The target is a cysteine methyltransferase, possibly a single domain of it.

Target sequence: MSAVDAEEYVERVLACVEQIPPGRVSTYGAIAAVIGGGPRQVGSVMAHHGGPVPWWRVVRADGSLPPSHDGRATAHYDDEGTPYNSNGRVQMREAFWDPAEPDD

Starting minibinder: HNLSDDEKFKIMSRLLSIAEKVPPKRAAEMKKIAKKIIARLMKGVSPDQRRFFKYIADEILDTLDGKIEEAEEAASGGSGKRRKR

Structure prediction before any mutation:
Amino acid sequence: MSAVDAEEYVERVLACVEQIPPGRVSTYGAIAAVIGGGPRQVGSVMAHHGGPVPWWRVVRADGSLPPSHDGRATAHYDDEGTPYNSNGRVQMREAFWDPAEPDD
Amino acid sequence: HNLSDDEKFKIMSRLLSIAEKVPPKRAAEMKKIAKKIIARLMKGVSPDQRRFFKYIADEILDTLDGKIEEAEEAASGGSGKRRKR
């Protein structure tokens, strides 16, 4: 991937994250299915560039965040009404938002 | 033997956790096993949940692909070419 294509990819990932409604979450895999690349590539964008976007709304498929972020996410979930269980995992059956069907 | 979507989700989540912890040298073997398990679990998933389960499956397999790449880099002495075989 060229440097120009890499910058475009970052912008598309972050724009997708900004569309996730409060109280809902998406996954690295779901974003990758819409934007392209793979879940790990989306994860790299979030790790390096995700600070200014609602990063707590992007979780692993099991509802967990990478360790570097998980200490601060539950305050956001409390504020937004995002359902999560006692170990901090988002309850995906209720909260998952599919970027392929954004009006859902 | 007729697992609910919730039971299937729990198994897929466990597979993801295993994939994250598998040693790179065993990742190719684990990927073959994971594909068979995923294929079996995807059978009978409710139509409205199939896309979500596909996303989980993609995360599992992508994690294992990363481990396979790591094992290939180690085997080549850590100075791999830009293209992978």

Every structure here is a model, and every effect on binding is judged by computation rather than measured.

The first round, Arg51Gln + Glu59Gly on the binder, comes out far behind the starting design in the prediction. Arg51 forms salt bridges with the target's Asp98 and Glu101, while Glu59 hydrogen-bonds to the backbone of target Gly29 and Ala61. Glutamine has no charge and glycine no side chain, so both helix 3 anchors probably weaken. The variant has no reliable modelled pose.

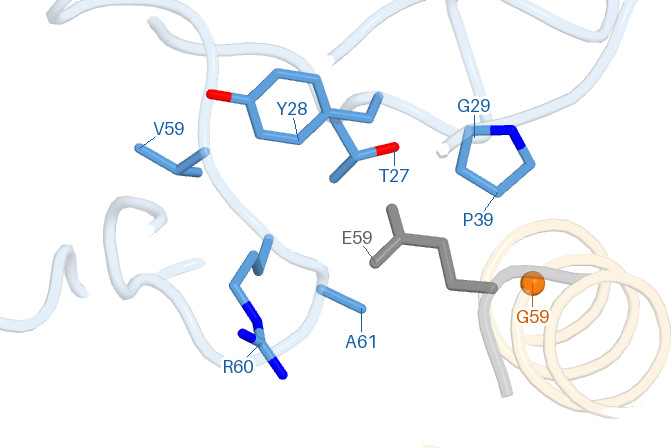
Binder Glu59Gly near target Gly29, Pro39 and Ala61, with the old side chain gray, the new one orange and the target blue. Throughout, dashed lines are the polar contacts of just the one model drawn; only those that persist from model to model count as bonds in the text.

Asp62Ile + Glu69Leu underperforms badly in silico. Both binder acids pair with the target's Arg40, and Asp62 also hydrogen-bonds to its backbone and rests against target Pro39. Hydrocarbon side chains can supply neither the charge nor the hydrogen bonds, which may be why no convincing complex emerges.

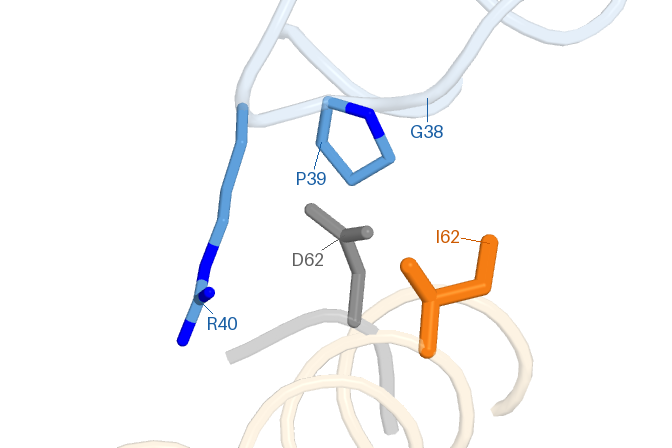
Asp62Ile beside target Gly38, Pro39 and Arg40.

Arg51Lys + Asp58Glu + Gly66Ser is computed to be strongly unfavorable, although it preserves every charge. Binder Asp58 and Gly66 only graze the target's Pro39 and Arg40, respectively. Lysine may bridge the target's acids less well than arginine's broad tip, or the other two positions may lack room. The pose is too uncertain to tell.

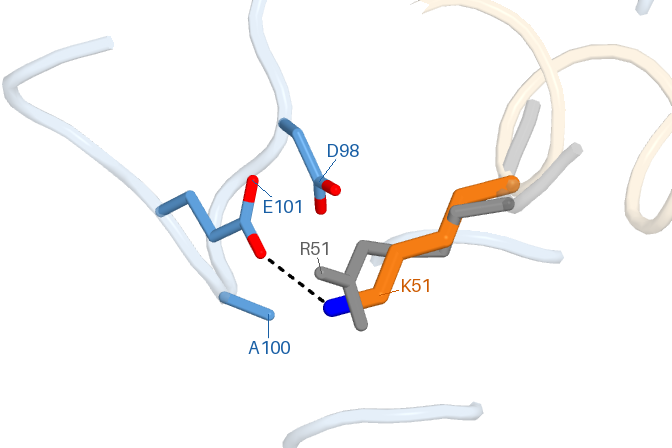
Arg51Lys with target Asp98, Ala100 and Glu101.

Asp5Phe + Arg85Gln comes out ahead in the prediction and becomes the best design so far. Asp5, on binder helix 1, has no lasting contact, whereas phenylalanine lies against the target's Arg93, already paired with binder Asp6. An aromatic ring suits arginine's flat, charged end and long stem. Position 85 stays clear of the target, so Phe5 is the likelier contributor, though it is not tested alone.

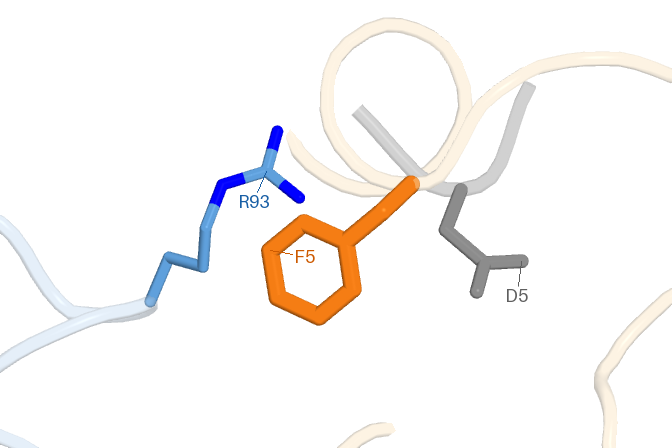
Asp5Phe next to target Arg93.

Lys8Ile + Glu20Leu makes no appreciable difference in silico and is not kept. Binder position 8 is off the interface with either residue. At position 20, a salt bridge to the target's Arg60 gives way to leucine packing against the same arginine, suggesting that this charge pair is replaceable.

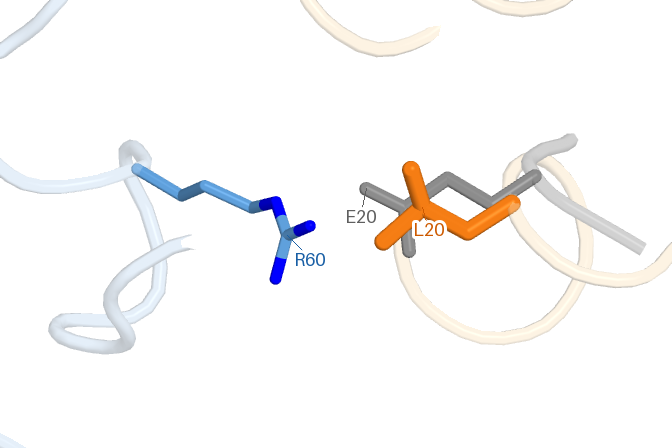
Glu20Leu alongside target Arg60.

With Phe9Ile + Phe52Ile + Asp58Ile, the design falls far behind in the prediction. Binder Phe9 contacts the target's Asp62 and Met92, and binder Phe52 sits against target Met92 and Phe96. Isoleucine is hydrophobic too, but shorter and branched, and may fail to cover this shared patch. No dependable pose remains to separate that effect from the swap at 58.

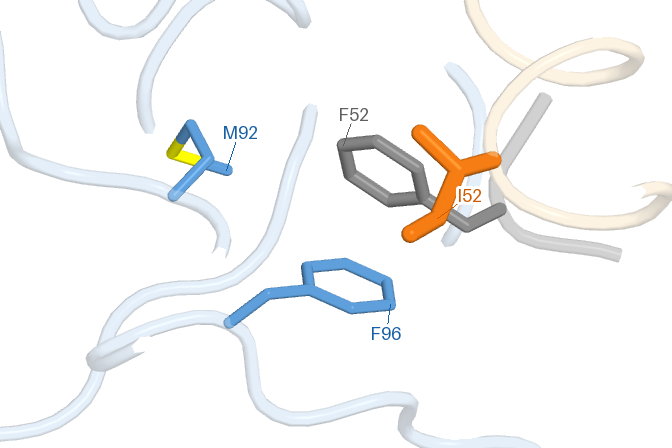
Phe52Ile with target Met92 and Phe96.

Ile56Phe + Asp58Ala + Arg82Ala outperforms the best design so far in silico, and all three swaps carry forward. Binder Ile56 reaches only the target's Ala61, while the larger ring extends to target Asp62 as well. Ala58 brushes target Pro39 as the aspartate did, and loop position 82 makes no stable contact. Fuller coverage of the target loop is a plausible explanation, although alanine's preference for helices could also help.

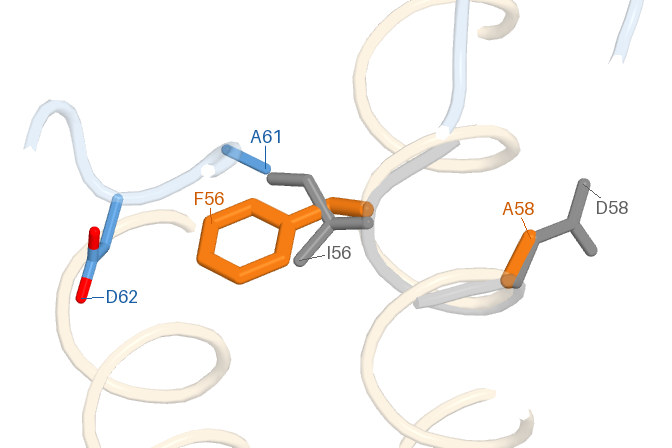
Ile56Phe and Asp58Ala, with target Ala61 and Asp62.

The next round, Glu59Leu + Asp62Ala, is computed to be highly unfavorable. In the best design so far, binder Glu59 accepts backbone hydrogen bonds from target Tyr28, Gly29 and Ala61. Leucine makes none and only skims target Arg60 and Ala61. Binder Ala62 loses hold of the target's Pro39 and Arg40, and the unchanged Glu69 also loses its salt bridge to Arg40. The two swapped acids thus appear to help seat the rest of helix 3.

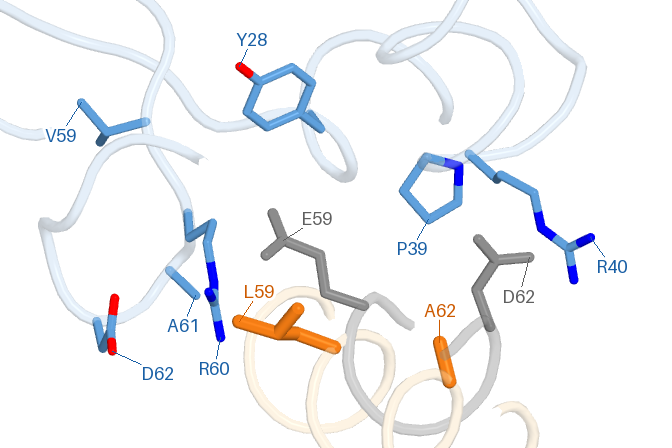
Glu59Leu and Asp62Ala among target Tyr28, Pro39, Arg40, Arg60 and Ala61.

Leu16Asp + Glu59Phe + Asp62Ser underperforms by a wide margin in silico, with no credible docked arrangement. Binder Leu16 leans on the target's Asp62, so an aspartate there would bring like charges together. Phenylalanine at 59 cannot accept the backbone hydrogen bonds, and serine at binder position 62, though polar, has no charge to offer target Arg40.

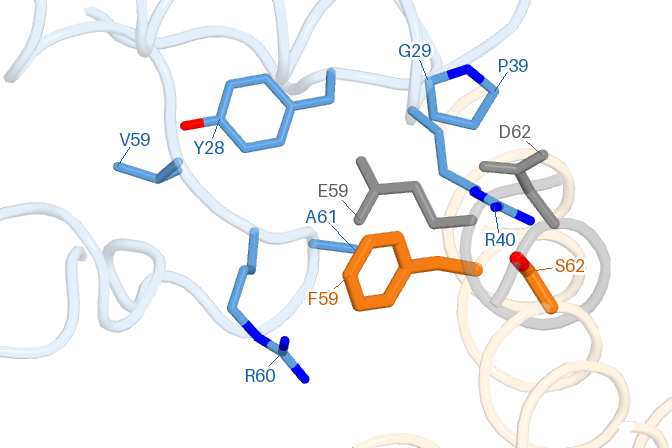
Glu59Phe and Asp62Ser near target Tyr28, Gly29, Pro39, Arg40 and Ala61.

The prediction puts Glu59Trp + Gly66Asp far behind. Tryptophan is much bulkier than the glutamate that nestles among target Gly29, Pro39, Arg60 and Ala61, and lacks its acceptor oxygens. An acid at binder position 66 could in principle pair with nearby target Arg40, but the complex is too poorly defined to show whether it does.

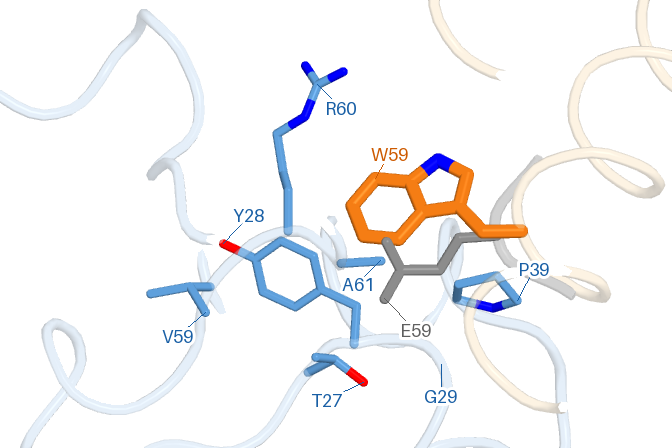
Glu59Trp with target Tyr28, Gly29, Pro39, Arg60 and Ala61.

Leu16Phe + Asp65Glu is computed to be roughly neutral, so the best design so far stands. Binder Phe16 keeps leucine's contact with the target's Asp62 and adds one with target Arg60, while position 65 only grazes target Arg40 with either acid. There seems to be room for a ring at 16, but the added contact brings no evident gain.

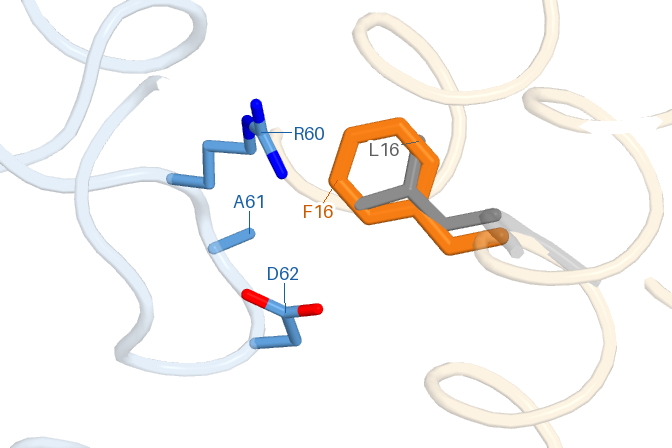
Leu16Phe beside target Arg60, Ala61 and Asp62.

Phe9Leu + Leu16Val + Phe56Asp comes out a long way behind in the prediction, and its placement is unreliable. All three original binder residues touch the target's Asp62. The swaps shrink each of them and put a negative charge next to that acid, so lost packing and repulsion are both plausible causes.

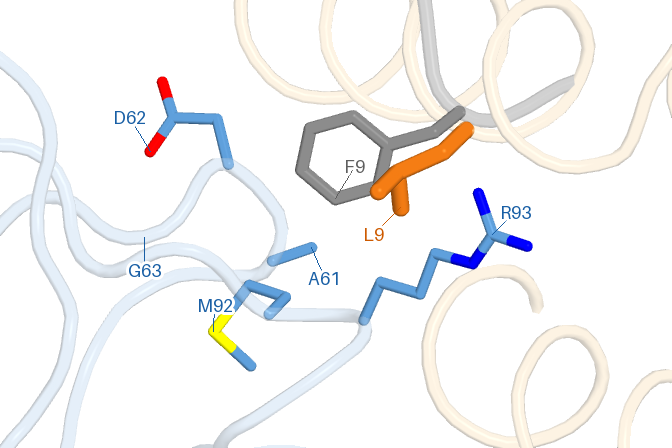
Phe9Leu near target Asp62, Met92 and Arg93.

In silico, Arg51Asp + Phe56Leu + Glu69Ser underperforms severely and yields no trustworthy pose. Binder Arg51, now paired with target Asp98 alone, becomes an acid that would repel its partner. Leucine offers less surface to the target's Ala61 and Asp62, and serine gives up the salt bridge to target Arg40. Any of these could account for the drop.

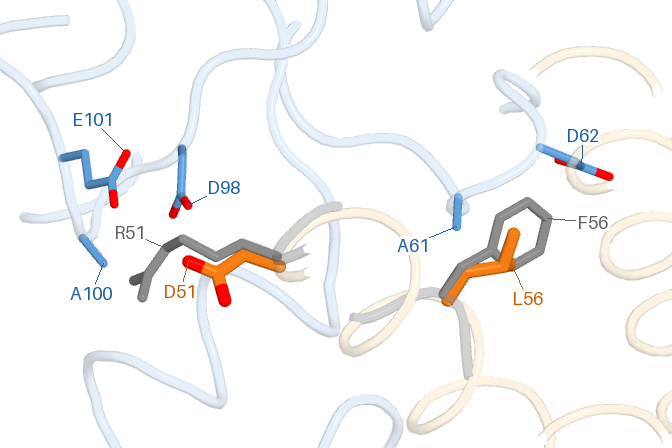
Arg51Asp and Phe56Leu, with target Ala61, Asp62, Asp98 and Glu101.

Ser13Arg + Glu20Asp + Phe52Trp is computed to be very unfavorable. Most contacts survive: binder Asp20 still pairs with target Arg60, Trp52 still meets target Met92 and Phe96, and binder Leu16 gains a contact with target Arg60. However, where Ser13 hardly touches the target's Asp62, arginine presses against both it and target Arg89, bringing two positive charges close. That repulsion is a likely cause, though a poor fit of the larger ring at 52 cannot be excluded.

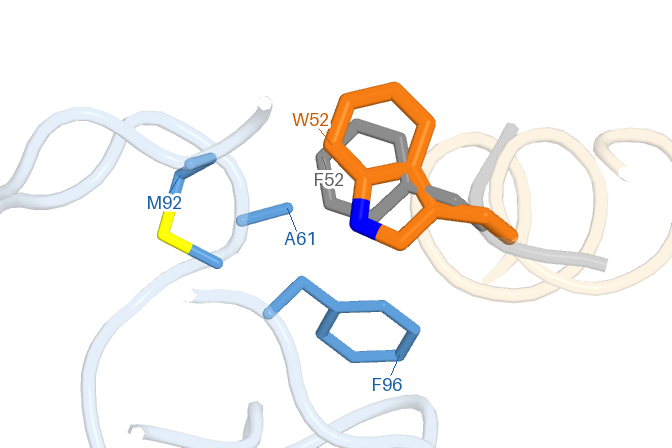
Phe52Trp with target Ala61, Met92 and Phe96.

Phe5Val + Leu16Lys + Phe52Gln lands far behind in the prediction, without a well-defined complex. Valine removes the ring lying on target Arg93, and glutamine puts a polar group against the target's hydrophobic Met92 and Phe96. Lysine at 16 might pair with target Asp62, but target Arg60 is also near. The loss of two aromatic contacts is a reasonable suspect.

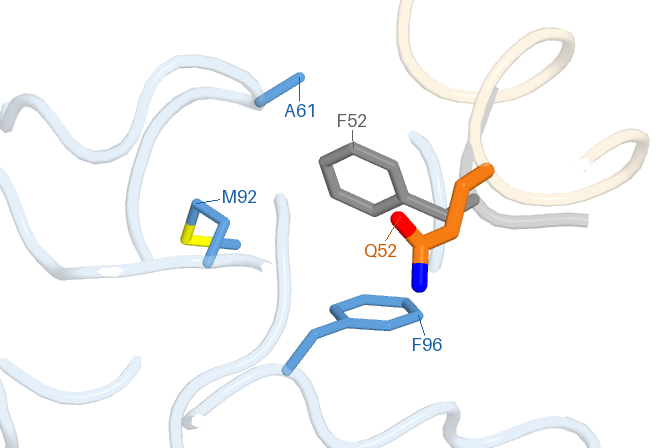
Phe52Gln near target Ala61, Met92 and Phe96.

Phe56Ile + Glu69Trp underperforms heavily in silico. Back at isoleucine, binder position 56 keeps its contact with target Ala61 but loses target Asp62. Tryptophan at 69 abandons the salt bridge with target Arg40 and finds no lasting contact in its place. Because earlier designs accommodate Ile56, the size of the drop suggests that Glu69 matters too.

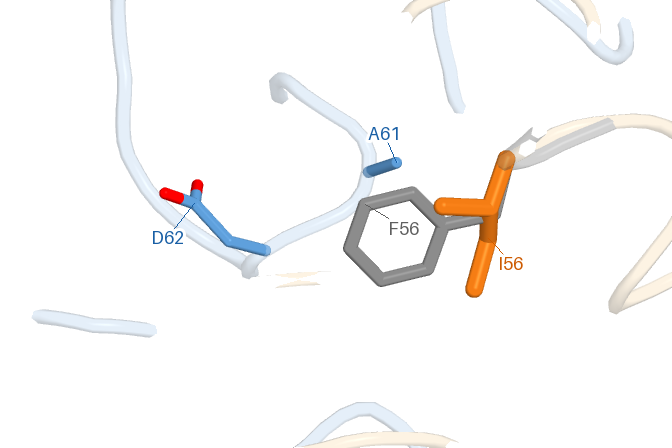
Phe56Ile beside target Ala61 and Asp62.

Phe9Tyr + Arg51Ile + Glu59Arg is computed to be deeply unfavorable, and its binding mode is unresolved. Tyrosine adds a hydroxyl near the target's Asp62 and Met92, and isoleucine cannot form the salt bridge to target Asp98. Arginine at 59 presents hydrogen-bond donors to backbone groups that need an acceptor, which would be a poor match.

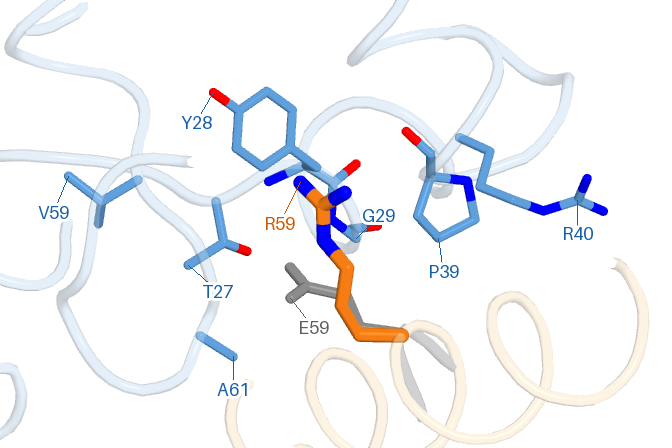
Glu59Arg, overlaid on the earlier design's pose, with target Tyr28, Gly29, Pro39, Arg40 and Ala61.

The best design overall carries Asp5Phe + Ile56Phe + Asp58Ala + Arg82Ala + Arg85Gln. It comes out far ahead of the starting design in the prediction, with a confidently modelled interface.

Final sequence: HNLSFDEKFKIMSRLLSIAEKVPPKRAAEMKKIAKKIIARLMKGVSPDQRRFFKYFAAEILDTLDGKIEEAEEAASGGSGKARKQ

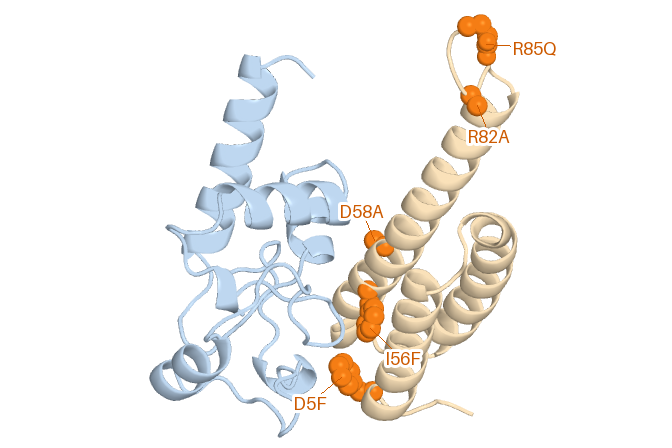
The final complex, with the target pale blue, the binder pale orange and the side chains that differ from the start as orange spheres.

The predictions favor a binder that keeps its charged anchors on helix 3: Glu59 for the backbone of target Tyr28, Gly29 and Ala61, Asp62 and Glu69 for target Arg40, and Arg51 for target Asp98. Every variant altering one of these falls far behind, though always in combination with other swaps.

They also favor phenylalanine at binder positions 9 and 52 around target Met92, at 56 over target Ala61 and Asp62, and at 5 against target Arg93. Binder Tyr55, which packs on target Gly29, Ala30, Ala33 and Phe96 and hydrogen-bonds to Asp98, looks central but is never varied. Neither is binder Asp6, the salt-bridge partner of target Arg93.

There appears to be more freedom at binder position 16, which accepts leucine or phenylalanine, at 20, which accepts glutamate or leucine, and at the peripheral positions 8, 65, 82 and 85. The computed outcomes argue against removing the anchoring charges, shrinking the aromatic side chains, or placing like charges near the target's Asp62, Arg89 or Asp98.